Side-chain swaps in a nanobody against a Neoroseomonas DUF306 protein

A methionine on a β-strand, with arginines nearby and a loop of small residues alongside, marks the binding site on the target, a DUF306 domain-containing protein from Neoroseomonas. All structures and binding effects described here are model predictions, and experiments might show otherwise.

Target sequence: MPLSRRSAMLACLALTAAPAAFAQAPSNLSGHWRTDAIGAARLPATPHPDITFGAEGRAYGSSGCSRFMGGFTLDGAALRFDPIAGTRMACEPPAMEVEQRFLDALAAVRGWRLEGPALLLTDGTGATVLRLLRAEAG

Starting nanobody: QVQLVESGGGLVQAGGSLRLSCVVSGSFSDLYFMGWYRQAPGKQRELVAAIESLGITQYVDSVKGRFTISKDNAKKTVYLQMNSLKPEDTADYFCNLLILGARNPEVWGQGTQVTVSS

Numbering is sequential along each chain and follows no antibody scheme. Each mutant is built on, and compared with, the baseline, meaning the best design so far.

1. Phe33Leu and Leu98His replace a CDR1 ring lying across target residues 67–69 and 85–87, and a CDR3 leucine resting on target Ala85 and Gly86. With both in place, predicted binding is far weaker than for the starting design, which remains the baseline. No reliable pose emerges, and either swap could be responsible.

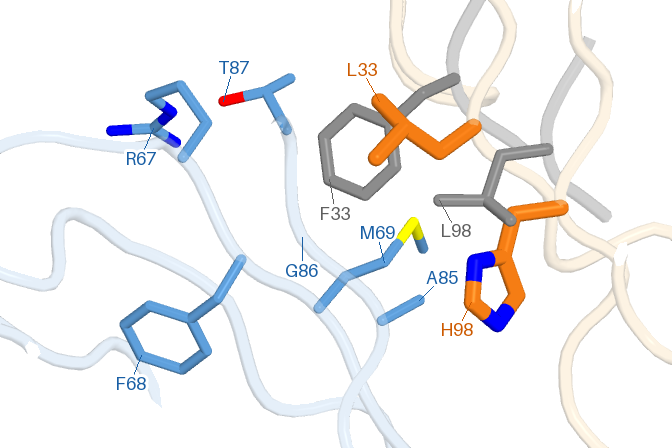
Phe33Leu and Leu98His, with old side chains gray, new ones orange, and target residues including Arg67, Met69 and Ala85 blue. Dashes in these pictures mark polar contacts in a single prediction; the text counts only contacts that most of the models share.

2. Tyr59Phe, at a CDR2 residue grazing target Met89, accompanies Leu98His, again beside target Ala85 and Gly86. For this mutant, we would expect binding far weaker than the baseline's. It cannot be placed with confidence. Suspicion falls on the histidine shared with mutant 1, though neither isolates it.

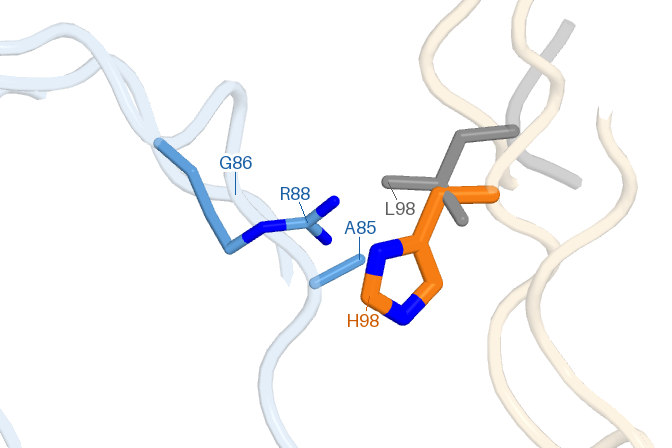
Leu98His beside target Ala85, Gly86 and Arg88.

3. Leu98His and Leu100Ala replace two CDR3 leucines, the first against target Ala85 and Gly86, the second against target Met69, Gly70 and Ala85. When they are introduced, predicted binding improves, and both are carried forward. Binder His98, Tyr37 and Gly101 now hydrogen-bond to the target backbone at Gly86, Arg88 and Pro83 respectively, although binder Glu52 and Ile56 lose their hold on target Arg67. The small alanine may give CDR3 room to settle where the histidine finds a polar partner.

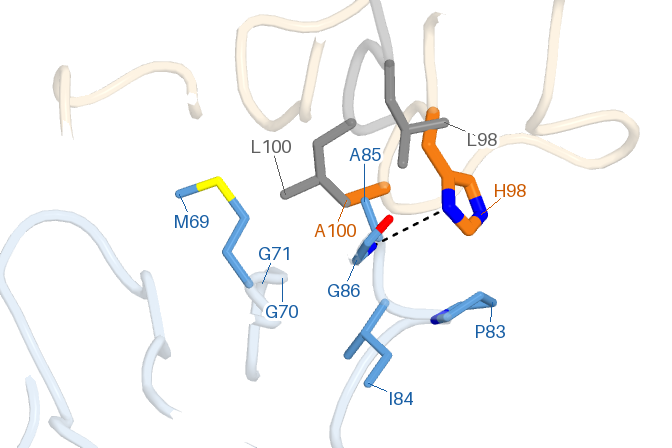
Leu100Ala and Leu98His with target Met69, Gly70, Pro83, Ala85 and Gly86.

4. Tyr32Asn alters a residue that brushes target Met69. Gln58Phe removes a CDR2 glutamine that lies against target Arg67 and Met89 and hydrogen-bonds to target Thr87 and the Cys65 backbone. Introduced into the baseline, the pair produces a large predicted loss in binding. No dependable pose results, perhaps because a phenyl ring cannot replace the amide's hydrogen bonds.

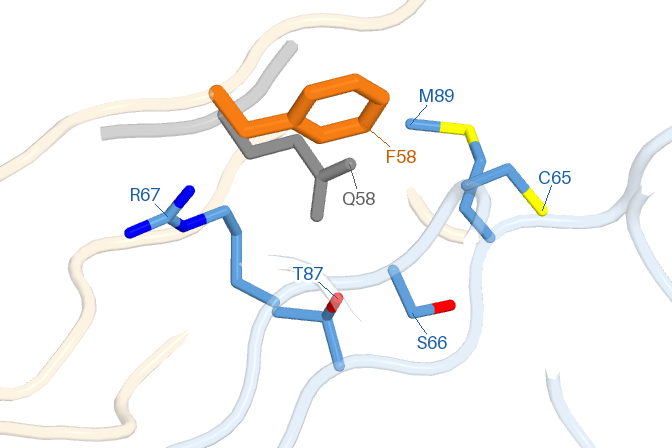
Gln58Phe, laid onto the earlier design's pose, with target Cys65, Arg67, Thr87 and Met89.

5. The binder is altered by Gln58Asn, shortening that same glutamine, and Glu106His, replacing the salt-bridge partner of target Arg88. Its modelled grip is thereby greatly loosened. Binder Asn58 only skims target Met89, while His106 meets target Arg88 through packing and a hydrogen bond. The shorter amide probably cannot reach its partners, and histidine lacks the negative charge. Gains elsewhere, including binder Glu52's restored salt bridge, do not compensate.

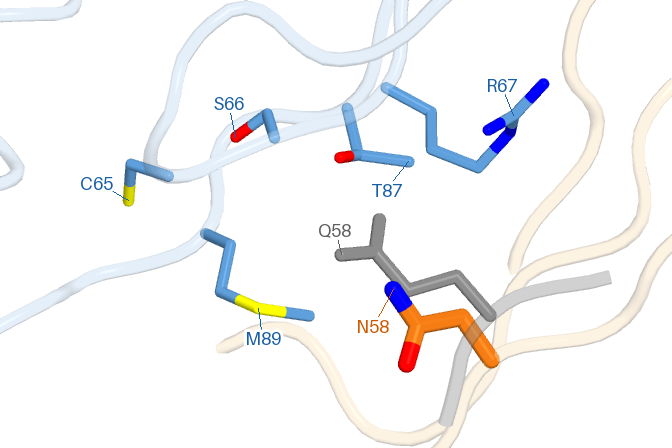
Gln58Asn with target Cys65, Arg67, Thr87 and Met89.

6. His98Tyr and Gly101Gln change the residues bonded to the target backbone at Gly86 and Pro83. With these swaps in place, computed binding is much weaker than for the baseline. The pose is uncertain, but added bulk may crowd a loop that lies close to the target.

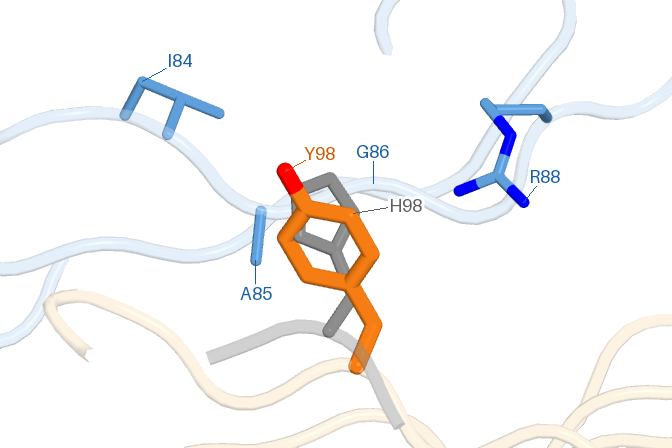
His98Tyr with target Ile84, Ala85, Gly86 and Arg88.

7. Tyr59Phe and Ile99Val trim residues that scarcely reach target Met89 and Ala85, respectively. For this mutant, we would expect stronger binding, and it becomes the baseline. Both new side chains remain peripheral, while binder Ile56 regains its packing against target Arg67. The effect may be indirect, since the swapped residues' own contacts do not explain it.

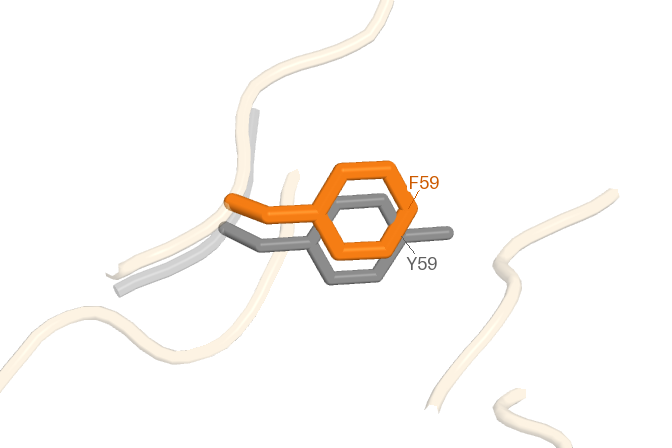
Tyr59Phe, with no target residue close enough to be drawn.

8. Leu31Ile changes a CDR1 residue lying on target Arg58, Met69 and Gly70, and Val99Thr one at the edge of target Ala85. When they are introduced, predicted binding is weakened. Neither new residue keeps steady contact, and binder His98 loses its bond to target Gly86, although Tyr32 of the binder settles onto target Met69 and Gly70. Altered branching at 31 or polarity at 99 may shift the loops.

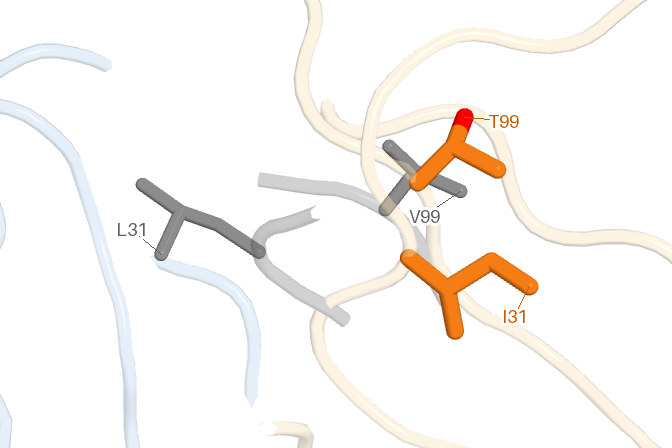
Leu31Ile and Val99Thr, with the old binder laid onto the new pose and no target residue near enough to draw.

9. Ile56Leu and Gln58Ser replace two residues packed against target Arg67, the glutamine also bonding to target Cys65 and Thr87. Introduced into the baseline, they produce a large loss in computed binding. Both now merely graze that arginine, and serine is probably too short to supply the glutamine's hydrogen bonds.

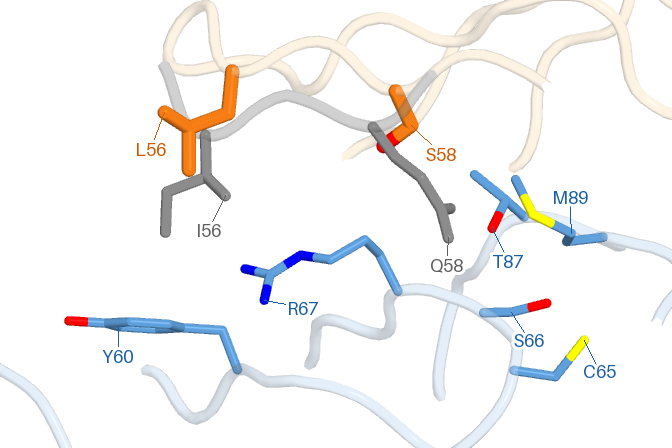
Gln58Ser and Ile56Leu with target Tyr60, Cys65, Arg67, Thr87 and Met89.

10. The binder is altered by Gln58Tyr, at the bridge between target Cys65 and Thr87, and Gly101Arg, at the backbone link to target Pro83. Its predicted grip is loosened considerably. Binder Arg101 keeps that link and adds a salt bridge to target Asp82, but Tyr58 retains only packing on target Arg67. The lost glutamine bonds plausibly outweigh the new charge pair.

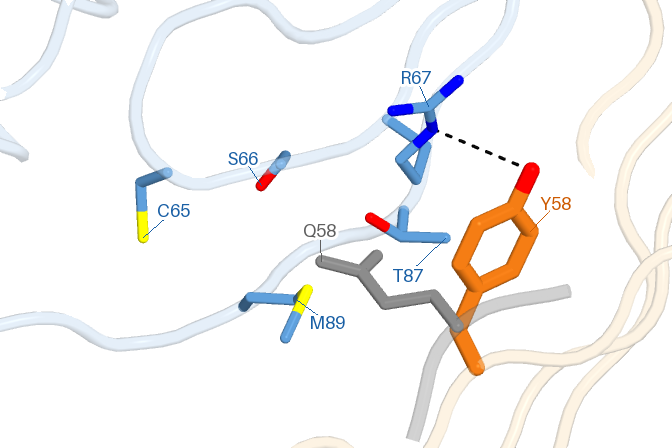
Gln58Tyr with target Cys65, Arg67, Thr87 and Met89.

11. Phe33Trp enlarges the ring spanning the target's strand and loop, and Val99Met lengthens a marginal neighbour of target Ala85. With both in place, predicted binding is about the same, and the baseline is kept. The tryptophan preserves the ring's contacts except target Met69, while binder Asp30 loses its salt bridge to target Arg58. This surface appears to accept either aromatic face.

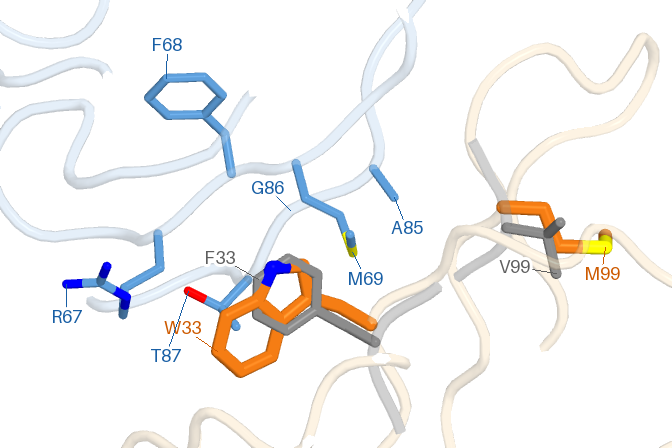
Phe33Trp and Val99Met with target Arg67, Phe68, Met69 and Ala85 to Thr87.

12. Ala100Leu and Glu106Trp replace an alanine now resting on target Ile84 and the glutamate paired with target Arg88. For this mutant, we would expect binding far weaker than the baseline's. No trustworthy pose is found; crowding in CDR3 and the missing charge could each contribute.

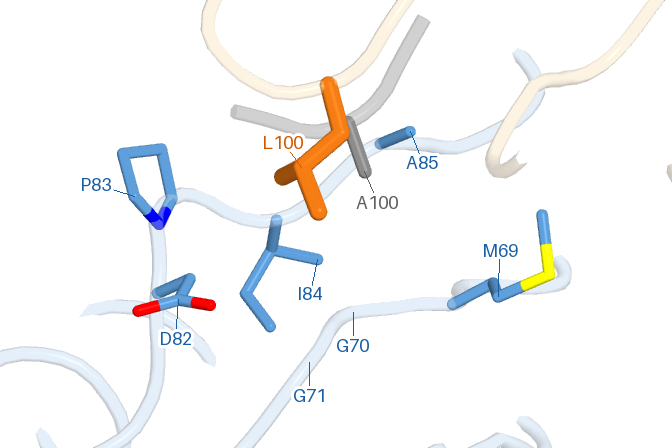
Ala100Leu with target Met69 to Gly71 and Asp82 to Ala85.

13. Tyr32Val and Val99Ile alter residues in faint contact with target Ala85, the tyrosine also brushing target Met69. When they are introduced, modelled binding is essentially unchanged, and neither is retained. The new contacts are similarly faint, suggesting that these positions contribute little in this baseline.

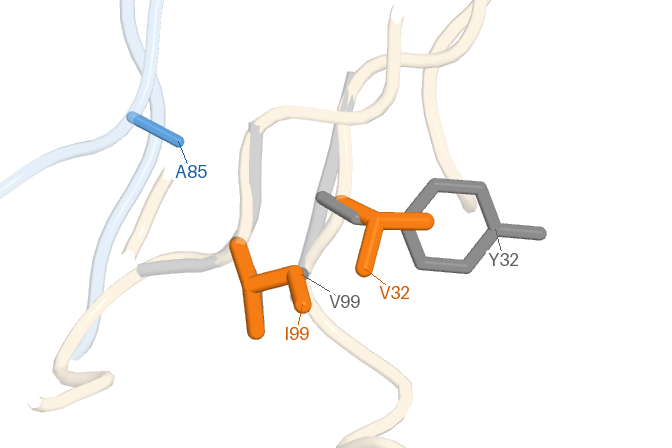
Tyr32Val and Val99Ile with target Ala85.

14. Phe59Arg puts a charge where the ring grazed target Met89, and Ala100Leu again enlarges the residue against target Ile84. Introduced into the baseline, they produce a large predicted loss in binding, with no reliable pose. Mutants 1, 2, 12 and 14 all combine binder His98 with Leu100 and fare alike, suggesting that the two are incompatible, although each carries another swap.

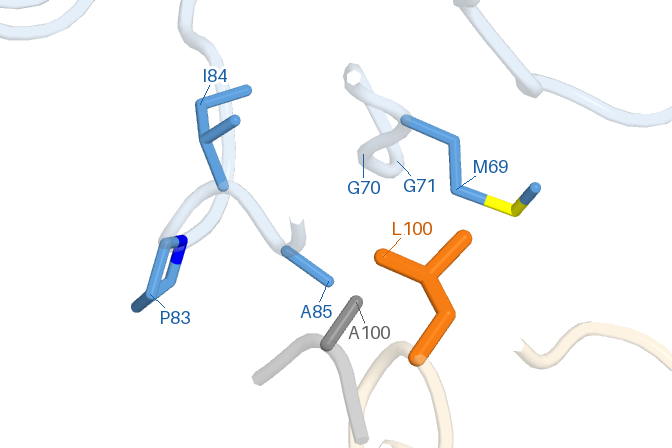
Ala100Leu with target Met69 to Gly71 and Pro83 to Ala85.

15. The binder is altered by Asp30Trp, removing the charge paired with target Arg58, and Gln58Asn, shortening the amide that reaches target Cys65 and Thr87. Its computed grip is thereby much loosened. The complex cannot be modelled confidently, conceivably because separate polar anchors are disturbed at once.

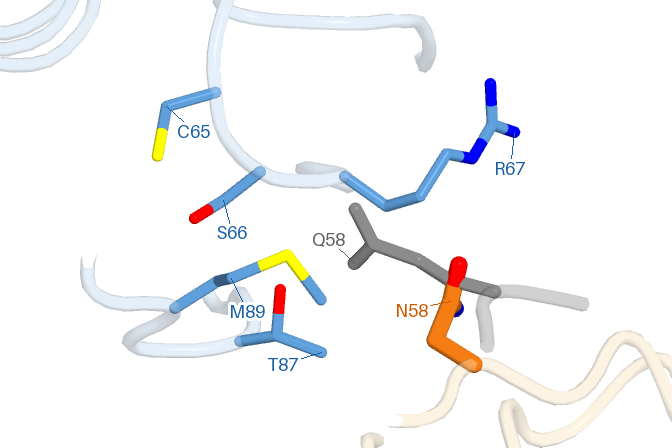
Gln58Asn with target Cys65, Ser66, Arg67, Thr87 and Met89.

16. Leu31Phe replaces a leucine on target Arg58, Met69 and Gly70, and Leu54Ile one on target Tyr60 and Met69. With both in place, predicted binding is stronger than for the baseline, and both are kept. Binder Phe31 only brushes target Arg58, Ile54 still meets target Tyr60, and binder Tyr32 takes over the patch that Leu31 covered. The binder's hydrogen bonds to the target backbone at Gly86 and Arg88 are lost, as is its packing on target Ile84. The tyrosine's broad face may compensate, but a similar shift accompanies a predicted loss in mutant 8, so this explanation is incomplete.

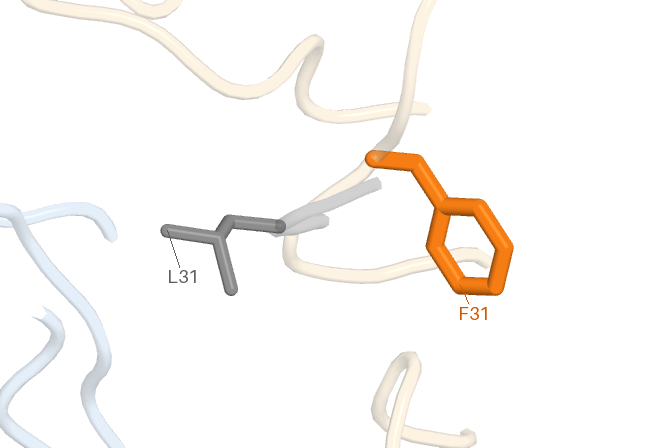
Leu31Phe, with the old binder laid onto the new pose and no target residue near enough to draw.

The best design overall is mutant 16, carrying Leu31Phe, Leu54Ile, Tyr59Phe, Leu98His, Ile99Val and Leu100Ala. Its interface is modelled with confidence, and its predicted binding is far stronger than the starting nanobody's.

Final sequence: QVQLVESGGGLVQAGGSLRLSCVVSGSFSDFYFMGWYRQAPGKQRELVAAIESIGITQFVDSVKGRFTISKDNAKKTVYLQMNSLKPEDTADYFCNLHVAGARNPEVWGQGTQVTVSS

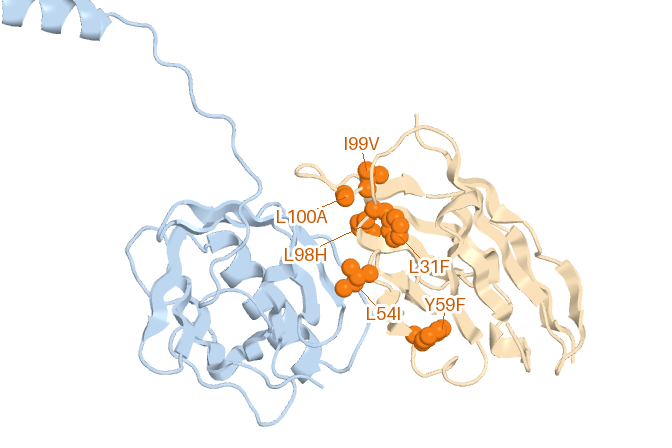
The final complex, with the target pale blue, the binder pale orange, and side chains that differ from the start as orange spheres.

The predictions favor a binder that covers the target's strand and loop around Met69 and Ala85 with aromatic rings, here Phe33 and, in the final arrangement, Tyr32. Aliphatic binder residues Leu47, Ile54 and Ile56 extend the packing to target Met89, Tyr60 and Arg67. Acidic binder residues Asp30, Glu52 and Glu106 pair with target Arg58, Arg67 and Arg88, respectively.

They also favor glutamine at binder position 58, whose length and amide suit target Thr87 and the Cys65 backbone, and histidine at 98 together with a small residue at 100. Position 99 tolerates several hydrophobic side chains. Since swaps come in pairs, individual blame remains an inference, but the predictions argue against shortening Gln58 or making it aromatic, placing leucine at 100 alongside His98, and giving up the negative charge at 106.